# Designing a Minibinder for the Desulfoferrodoxin Iron-Binding Domain

The target is the ferrous iron-binding domain of a bacterial desulfoferrodoxin. Its binding site poses a mixed chemical problem. Exposed aromatic and aliphatic side chains want greasy partners, yet acids and bases sit among them, and each charge needs either an opposite charge or a polar neighbor. A small binder must satisfy both demands on one surface.

Target sequence: MKRRGFLQTGLVAAGAALALPVRTFGADCADMAGGLYYTVESPGRWAAKAAGHAPNVSVRSGADGAILQVVTGHEMKPFEHYIIKHVVLNDRFRFVSETMFDPTSGKAPVSEFHVGNYRGKLYVLSVCNKHDTWLKEVDLT

The starting binder has 67 residues, with strands and a loop facing the target and helices alongside.

Starting binder sequence: FEIILISPSSENEEEARRILKEAGIEKEIPELLEGSRSSRNRYGRYQFSLAKSGNRIFVLYHRLPER

A model of the two together, with the target as the first chain:
């Protein structure tokens, strides 16, 4: 578990959370979803857009560890309305890898990420040029 | 306030910080505290999303292709 213990003014597992700025990932995720990024569970202002924007992630085993396949069921209208890229972030929201899409290629926004023997949470982003950033959490146990 | 950049590419972090400073995002943070929400999602070649949690401002950014 990669929880970081530091002071924060949010409400978390500590009973006096307004006075105890202990950060937990769950509370920060709830505060950020629907605002910083969007999920199926918290689509925020994009409630009608979740099905076409949230990345769908499947995990399989490969020769060198886990492989993520990422699909966003979205049209690719060159530079008007398209998925710019898929991004993988680690459990601290730091960059791991990305796949940039060419919207003129005629190909659907499908990518693969080889993440080796990584364990724990990864965050997969699907970035639309019009409807912000969509996130799917993946837990590699 | 602590500004936390979520880096979708390591090679763009310094440029993104410069663009955020030029756009004046740091001067808009007090409006976020007053319950106002900035939904500005583009400054030049970058798409930004901001969210406040406690004393932190999370900034998610992506560089947009030309055209």
């Amino acid at each position: 578990m990669k929880r970081r213990g530091f002071l924060q003014t949010g409400l978390v597992a500590a009973g006096a959370a307004l006075a105890l700025p202990v950060r937990t990932f769950g509370a920060d995720c709830a505060d950020m979803a629907g605002g910083l990024y969007y999920t199926v569970e918290s689509p925020g202002r994009w409630a009608a857009k979740a099905a076409g924007h949230a990345p769908n992630v499947s995990v399989r085993s490969g020769a060198d560890g886990a492989i993520l396949q990422v699909v966003t069921g979205h049209e690719m209208k060159p530079f008007e309305h398209y998925i710019i890229k898929h991004v993988v972030l680690n459990d601290r929201f730091r960059f791991v890898s990305e796949t940039m899409f060419d919207p003129t290629s005629g190909k659907a926004p499908v990518s693969e990420f080889h993440v080796g023997n990584y364990r724990g949470k990864l965050y997969v982003l699907s970035v639309c040029n019009k409807h912000d950033t969509w996130l799917k959490e993946v837990d590699l146990t | 306030f602590e500004i936390i950049l979520i880096s979708p590419s390591s090679e763009n972090e310094e440029e993104a910080r410069r663009i955020l400073k030029e756009a004046g995002i740091e001067k808009e943070i007090p409006e976020l505290l007053e319950g106002s929400r900035s939904s500005r999602n583009r400054y030049g070649r970058y798409q930004f999303s901001l969210a406040k949690s406690g004393n932190r401002i999370f900034v998610l950014y992506h560089r947009l292709p030309e055209r």

Every structure and every outcome here is computed, not measured, so all statements about binding are predictions. Each mutant is compared with the running best, which at first is the starting binder.

## Leu5Ile + Ser39Thr

What happens when Leu5, in the binder's first strand, becomes isoleucine and Ser39, in its second, becomes threonine?

Prediction: binding is essentially unchanged, and the running best stays. Neither Leu5 nor Ile5 holds a steady target contact. Ser39 only grazes target Arg45, and Thr39 grazes Arg45 and Asp132. The swaps are conservative in size and polarity, which plausibly explains the small effect, although the pose shifts and brings binder Ile4 against target Phe25.

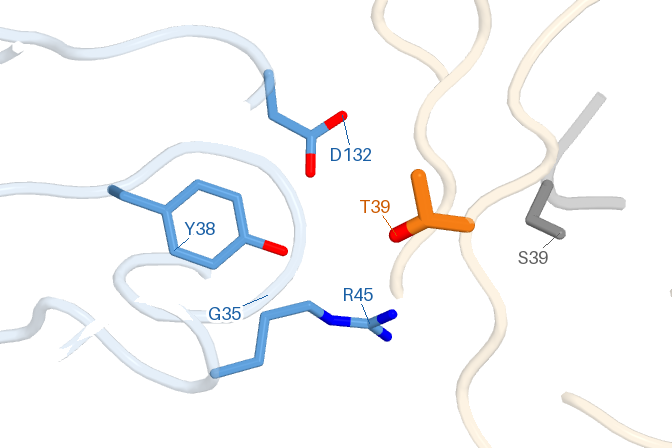
Close-up of Ser39Thr, with the old side chain in gray, the new one in orange and target residues Gly35, Tyr38, Arg45 and Asp132 in blue. Throughout, dashed lines are the polar contacts of just the one model drawn; some don't hold up in repeat predictions, and the text doesn't count them.

## Pro8Tyr + Glu13Trp + Asn55Tyr

Three positions gain large aromatic rings: Pro8 in a loop, Glu13 in the first helix and Asn55 in another loop. How does the mutant fare?

Prediction: affinity falls sharply, so the swaps are dropped. In the running best, Glu13 forms a salt bridge with target Arg94, Pro8 lies lightly against a strand surface that includes Val87 and Phe95, and Asn55 has no steady contact. The mutant's modelled pose is too uncertain to read new contacts from. Tryptophan cannot replace glutamate's charge, which may contribute, but the three effects cannot be separated.

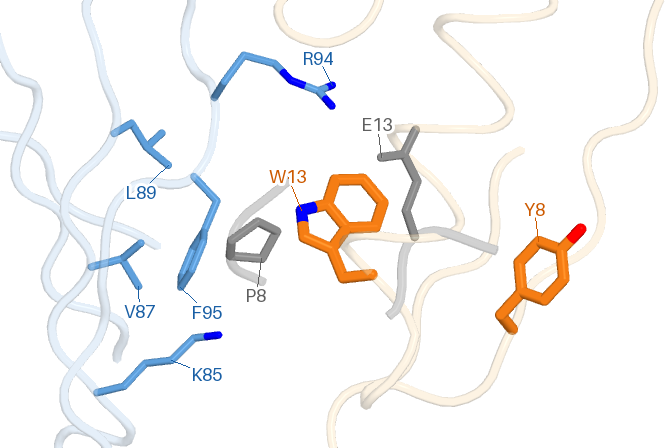
Close-up of Pro8Tyr and Glu13Trp, the mutant laid onto the earlier pose, with target residues Lys85, Val87, Leu89, Arg94 and Phe95.

## Ala51Arg

Ala51 sits in the third strand. What does a long, charged arginine do there?

Prediction: affinity is about the same, and alanine stays. Ala51 packs on target Leu36. Arg51 still does, while also reaching Met32 and Gly35 and hydrogen-bonding to the backbone of Asp31. These extra contacts bring no predicted gain; perhaps the cost of burying a charge offsets them.

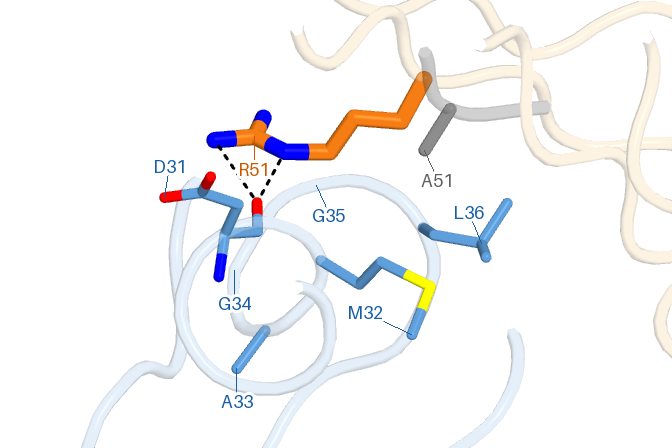
Close-up of Ala51Arg, with target residues Asp31, Met32, Ala33, Gly34, Gly35 and Leu36.

## Phe58Tyr

Phe58 is in the fourth strand. Does adding a hydroxyl to its ring matter?

Prediction: binding is unchanged within the resolution of the ranking, and phenylalanine is kept. Both rings pack on target Met32 and Leu36, so the aromatic contact survives. Elsewhere the shifted pose trades contacts: binder Ile6 reaches Phe25, while Ser49 loses its packing on Leu36 and Ser53 its hydrogen bond to Asp28. The preserved ring is the likeliest reason for the even result.

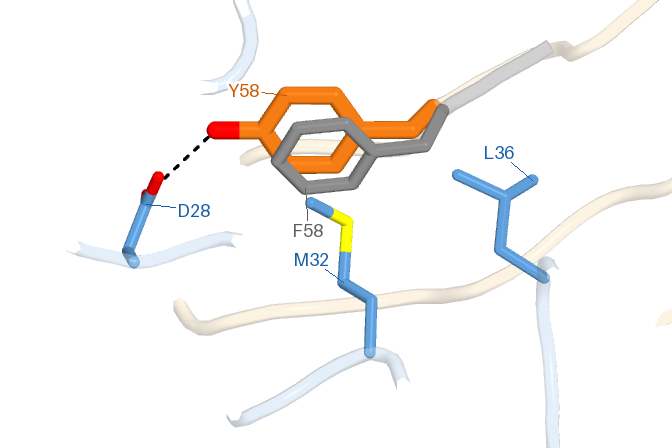
Close-up of Phe58Tyr, the old binder laid onto the new pose, with target residues Asp28, Met32 and Leu36.

## Ser9Met

Ser9 lies in the loop after the first strand. Can a long, greasy methionine improve on it?

Prediction: the swap is computed to be neutral, and serine remains. Ser9 lightly touches target Phe95; Met9 touches Phe95 and Glu98, just as lightly. The added bulk therefore finds little to pack against. Nearby, binder Ile6 gains packing on Cys29, but Ser53 loses its hydrogen bond to Asp28.

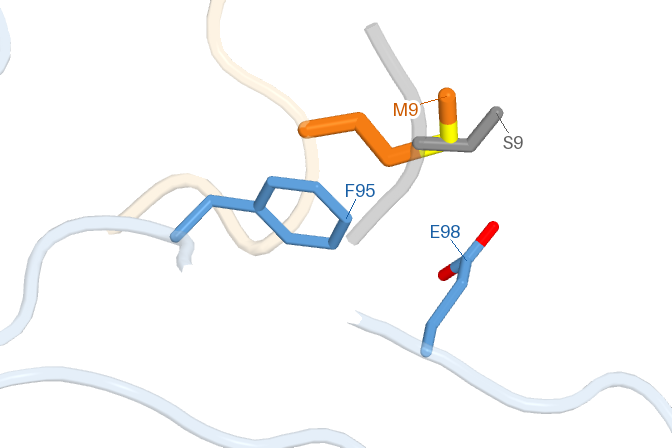
Close-up of Ser9Met, with target residues Phe95 and Glu98.

## Arg37Met + Asn41Met + His62Phe

Here polar side chains give way to greasy ones at Arg37 in a loop, Asn41 in the second strand and His62 in the fourth. Is that a good trade?

Prediction: neither good nor bad; affinity stays about level, and the mutant is not carried forward. Arg37 loses its packing on target Gly35, and Asn41 its hydrogen bond to Asp132. Phe62 keeps the packing on Lys85 and Val127 but, lacking a polar group, gives up the hydrogen bond to Thr133. New packing by binder Ser38 on Gly35 may help balance the losses.

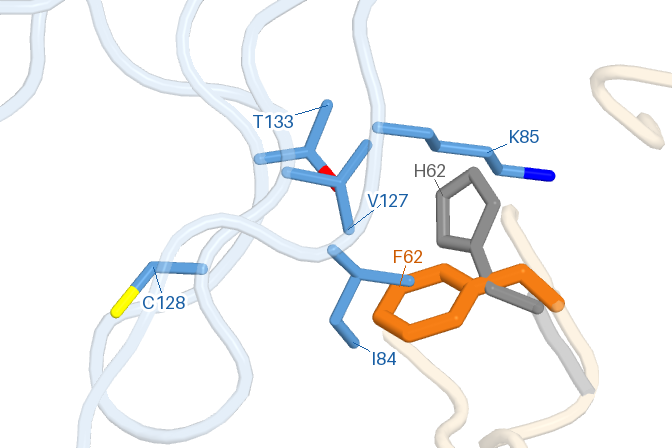
Close-up of His62Phe, the old binder laid onto the new pose, with target residues Ile84, Lys85, Val127, Cys128 and Thr133.

## Leu5Gly + Ala51Asp + Val59His

This mutant removes a side chain at Leu5, puts an acid at Ala51 and places histidine at Val59 in the fourth strand. What is the expected result?

Prediction: the combination hurts badly, and the running best is retained. Ala51 packs on target Leu36, Val59 only brushes it, and Leu5 has no steady contact. No reliable pose emerges for the mutant. An acidic side chain is a poor match for greasy Leu36, which is one possible cause, but no single swap can be blamed.

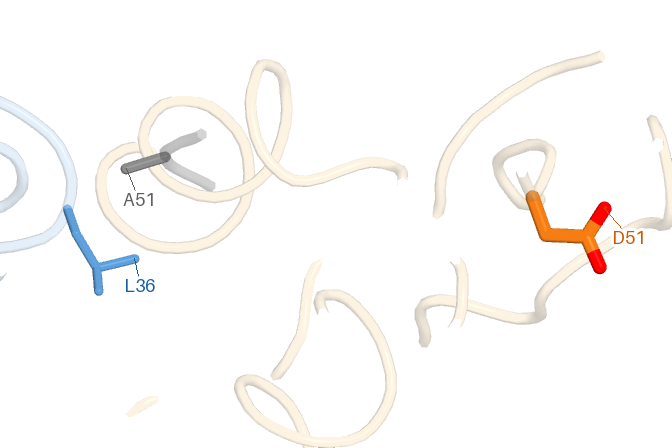
Close-up of Ala51Asp, the mutant laid onto the earlier pose, with target residue Leu36.

## Arg37His + Asn41Gln

Positions 37 and 41 change again, this time to other polar side chains. Does that shift the balance?

Prediction: it does not; binding is nearly unchanged, and both swaps are set aside. Arg37's packing on target Gly35 and Asn41's hydrogen bond to Asp132 disappear, with no steady contact from His37 or Gln41. Neighbors appear to compensate: binder Ser38 packs on Gly35, and Gln47 hydrogen-bonds to Asp132.

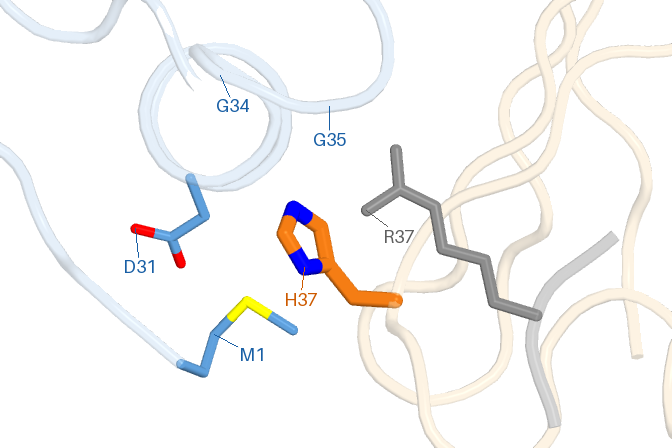
Close-up of Arg37His, the old binder laid onto the new pose, with target residues Met1, Asp31, Gly34 and Gly35.

## Ser9Gly

The loop position 9 returns, now losing its side chain altogether. What does glycine do?

Prediction: affinity rises, and Ser9Gly becomes the running best. Gly9 itself makes only light contacts, with target Lys85, Val87, Phe95 and Glu98. The larger changes are next door: binder Ser10 packs on Phe95 and hydrogen-bonds to Glu98, and Ile4 packs on Phe25. Glycine's small size and flexibility may let the loop settle closer. Since methionine was neutral here, bulk alone does not decide the outcome.

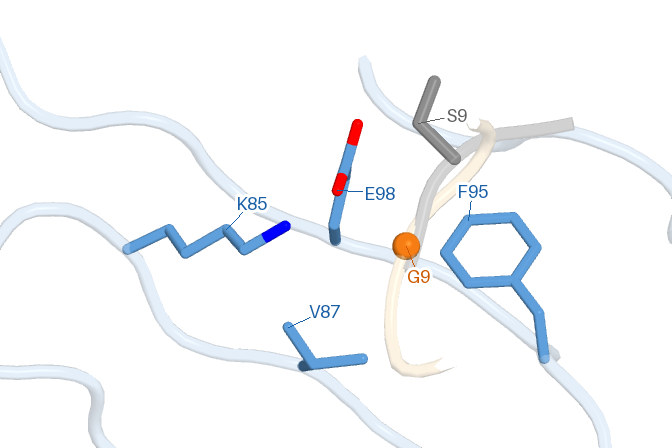
Close-up of Ser9Gly, with target residues Lys85, Val87, Phe95 and Glu98.

## Ser10Thr + Glu13Tyr

Next to the new glycine, Ser10 becomes threonine, while Glu13 in the first helix becomes tyrosine. Do they build on the running best?

Prediction: they are computed to be unfavorable together, and neither is kept. Ser10 loses both its packing on target Phe95 and its hydrogen bond to Glu98; Thr10 has no steady contact. Glu13 has none in the running best, and Tyr13 merely grazes Leu18. Threonine's extra methyl may not fit the Ser10 site, though the paired swap leaves this unproven.

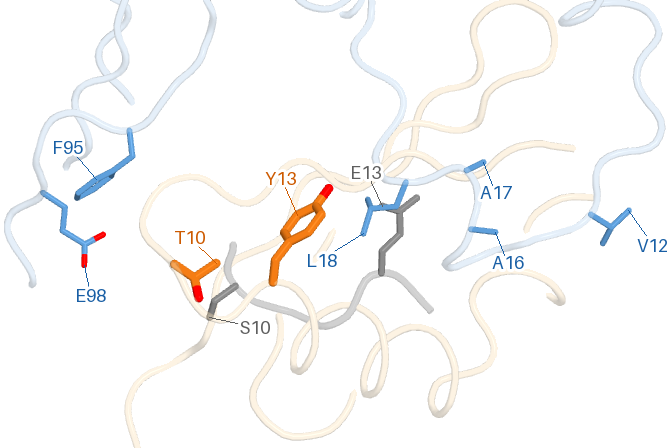
Close-up of Ser10Thr and Glu13Tyr, with target residues Val12, Ala16, Ala17, Leu18, Phe95 and Glu98.

## Ser10Glu + Arg40Gln + Arg56Tyr

Ser10 gains an acid, while Arg40 in the second strand and Arg56 in the fourth lose their positive charge. How does the interface respond?

Prediction: binding is reduced, so the running best stands. Arg40 loses its salt bridge with target Asp132 and its packing on Arg45, though Gln40 still packs on Asp132. Arg56 loses its salt bridge with Asp28, and Ser10 its contacts with Phe95 and Glu98. Losing positive charge opposite two acids is a plausible cause, but the swaps are not tested separately.

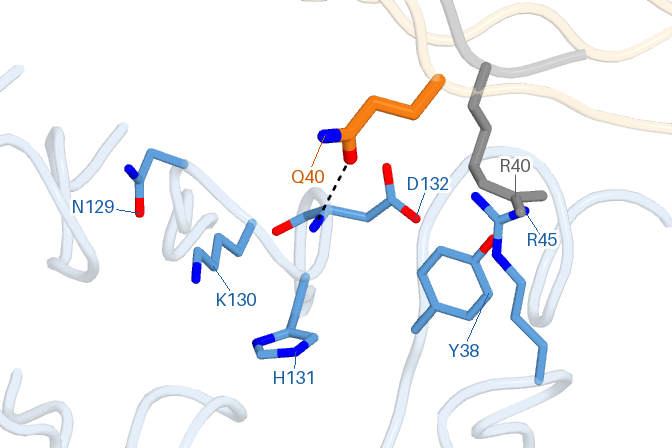
Close-up of Arg40Gln, with target residues Tyr38, Arg45, Asn129, Lys130, His131 and Asp132.

## Ile4Val + Ile6Asp

Both positions lie in the first strand. Ile4 is trimmed to valine, and Ile6 becomes an acid. What follows?

Prediction: the pair is expected to hurt, and both isoleucines stay. Ile4 packs on target Phe25, whereas Val4 packs on Val22 instead. Ile6 packs on Phe93; Asp6 gives that up for packing and a hydrogen bond with Thr24. A charged side chain is a poor substitute for a greasy one against phenylalanine, which may explain part of the loss.

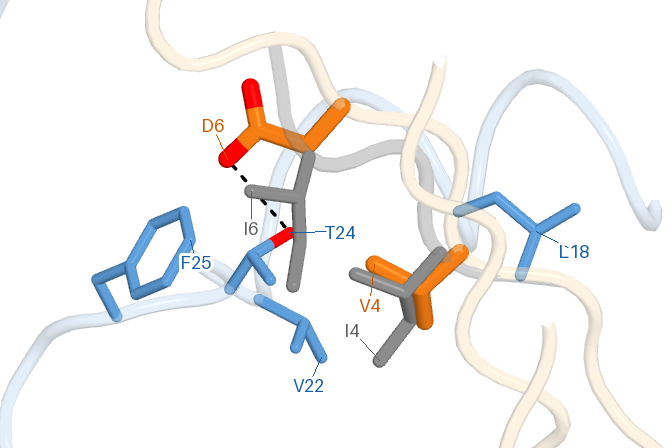
Close-up of Ile6Asp and Ile4Val, the old binder laid onto the new pose, with target residues Leu18, Val22, Thr24 and Phe25.

## Glu13Leu

Glu13 now changes alone, to leucine. Is the charge worth keeping?

Prediction: it seems so, because affinity falls with leucine, and glutamate is retained. Glu13 has no steady target contact in the running best, and Leu13 just grazes Gly15, so the direct contacts do not explain the loss. The shifted pose does cost binder Ile6 its packing on Phe93 and Ser38 its packing on Gly35. An exposed greasy side chain with little to cover it may also be unfavorable.

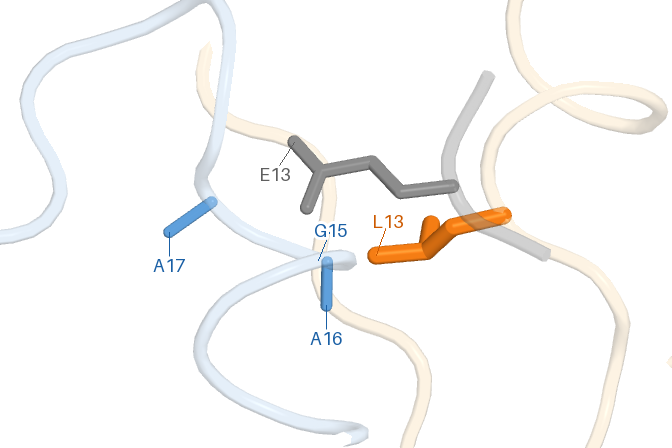
Close-up of Glu13Leu, with target residues Gly15, Ala16 and Ala17.

## Glu13Asp + Ala51Ser + Leu60Ile

Three modest swaps come together: a shorter acid at 13, a hydroxyl at 51 and a reshaped greasy side chain at Leu60 in the fourth strand. Are they harmless?

Prediction: far from it; the mutant is much worse, and none is adopted. Ser51 still packs on target Leu36, as Ala51 does, and position 13 has no steady contact either way. Leu60 packs on Leu36 and Thr133, but Ile60 keeps only Leu36. Packing by binder Ile4 on Phe25 and Ser10 on Phe95 also goes. Isoleucine's different shape may matter, yet the contacts do not say which swap drives so large a drop.

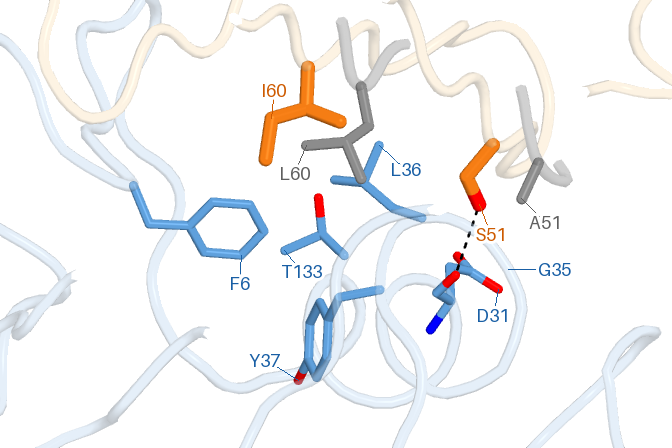
Close-up of Leu60Ile and Ala51Ser, with target residues Phe6, Asp31, Gly35, Leu36, Tyr37 and Thr133.

## Pro8Ala + Gln47His + Leu50Phe

Pro8 shrinks to alanine, while Gln47 and Leu50, both in the third strand, become aromatic. What does the mutant gain or lose?

Prediction: affinity rises strongly, and all three swaps join the running best. Ala8 keeps the backbone hydrogen bond to target Lys85 that Pro8 makes. Gln47 only grazes Asp132, whereas His47 hydrogen-bonds to it. Phe50, like Leu50, lightly touches Leu36. Binder Arg56 also packs on Phe25. A polar partner for Asp132 is a sensible contributor, but credit cannot be divided among the three.

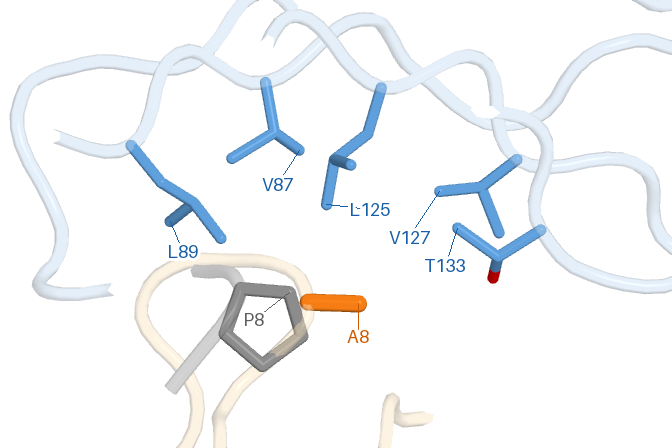
Close-up of Pro8Ala, with target residues Val87, Leu89, Leu125, Val127 and Thr133.

## Glu28Lys + Asn41Gln

Glu28, in the second helix, reverses its charge, and Asn41 becomes the slightly longer glutamine. Does either matter?

Prediction: together they are expected to help, and both are carried forward. Neither position has a steady target contact before or after the change, so the contacts offer no explanation. Asn41Gln was also part of an earlier neutral mutant, but that does not isolate the benefit of Glu28Lys here.

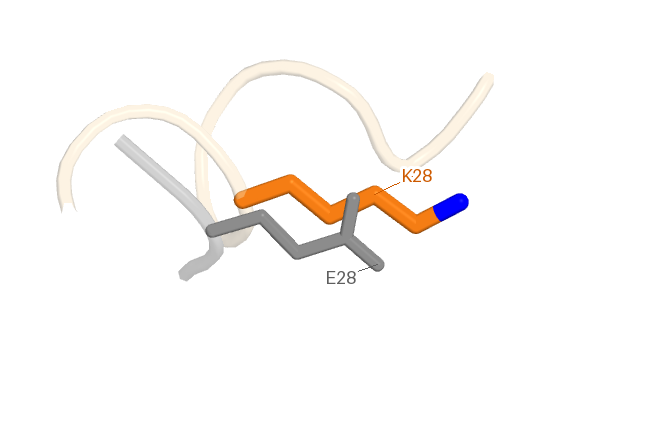
Close-up of Glu28Lys, with no target residue near enough to be drawn.

## The overall best

The overall best is this last mutant, which combines Pro8Ala, Ser9Gly, Glu28Lys, Asn41Gln, Gln47His and Leu50Phe. It is predicted to bind far better than the starting binder.

Final binder sequence: FEIILISAGSENEEEARRILKEAGIEKKIPELLEGSRSSRQRYGRYHFSFAKSGNRIFVLYHRLPER

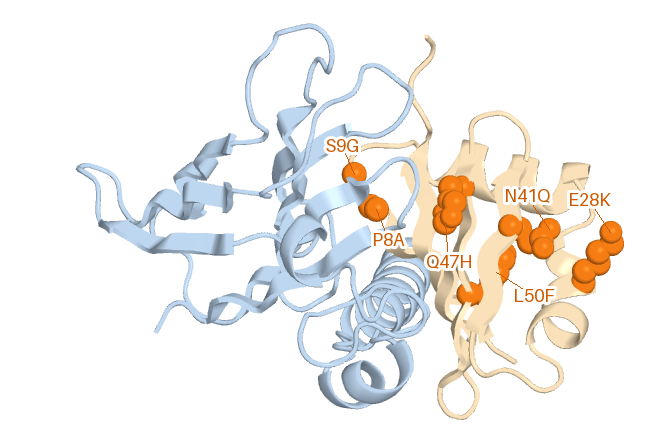
The whole final complex, with the target in pale blue, the binder in pale orange and the side chains that differ from the start as orange spheres.

## What this target wants from a binder

The predictions favor greasy side chains facing the target's greasy patches. Binder Ile4 and Ile6 cover Phe25 and Phe93, while Phe58 and Leu60 cover Leu36 and its neighbors. Tyrosine is tolerated at 58. Acid at 6 and isoleucine at 60 appear only in losing combinations, so caution there is reasonable but not proven.

They also favor positive or polar groups opposite the target's acids. Arg40 and His47 meet Asp132, Arg56 meets Asp28, Arg37 meets Asp31, and Ser53 hydrogen-bonds to both Asp28 and Asp31. Removing the charges at 40 and 56 together accompanies a loss, whereas position 37 tolerates changes in the starting binder.

The loop near Phe95 and Glu98 favors glycine at 9, the clearest single gain, and serine at 10, where both replacements tried belong to losing mutants. Alanine suits position 8 within a winning trio. At 51, alanine or arginine is acceptable, while aspartate and serine occur only in much weaker combinations.

Finally, keep Glu13: leucine alone is unfavorable there, even though contacts do not fully show why. Positions away from the interface, such as 28, can still deserve testing.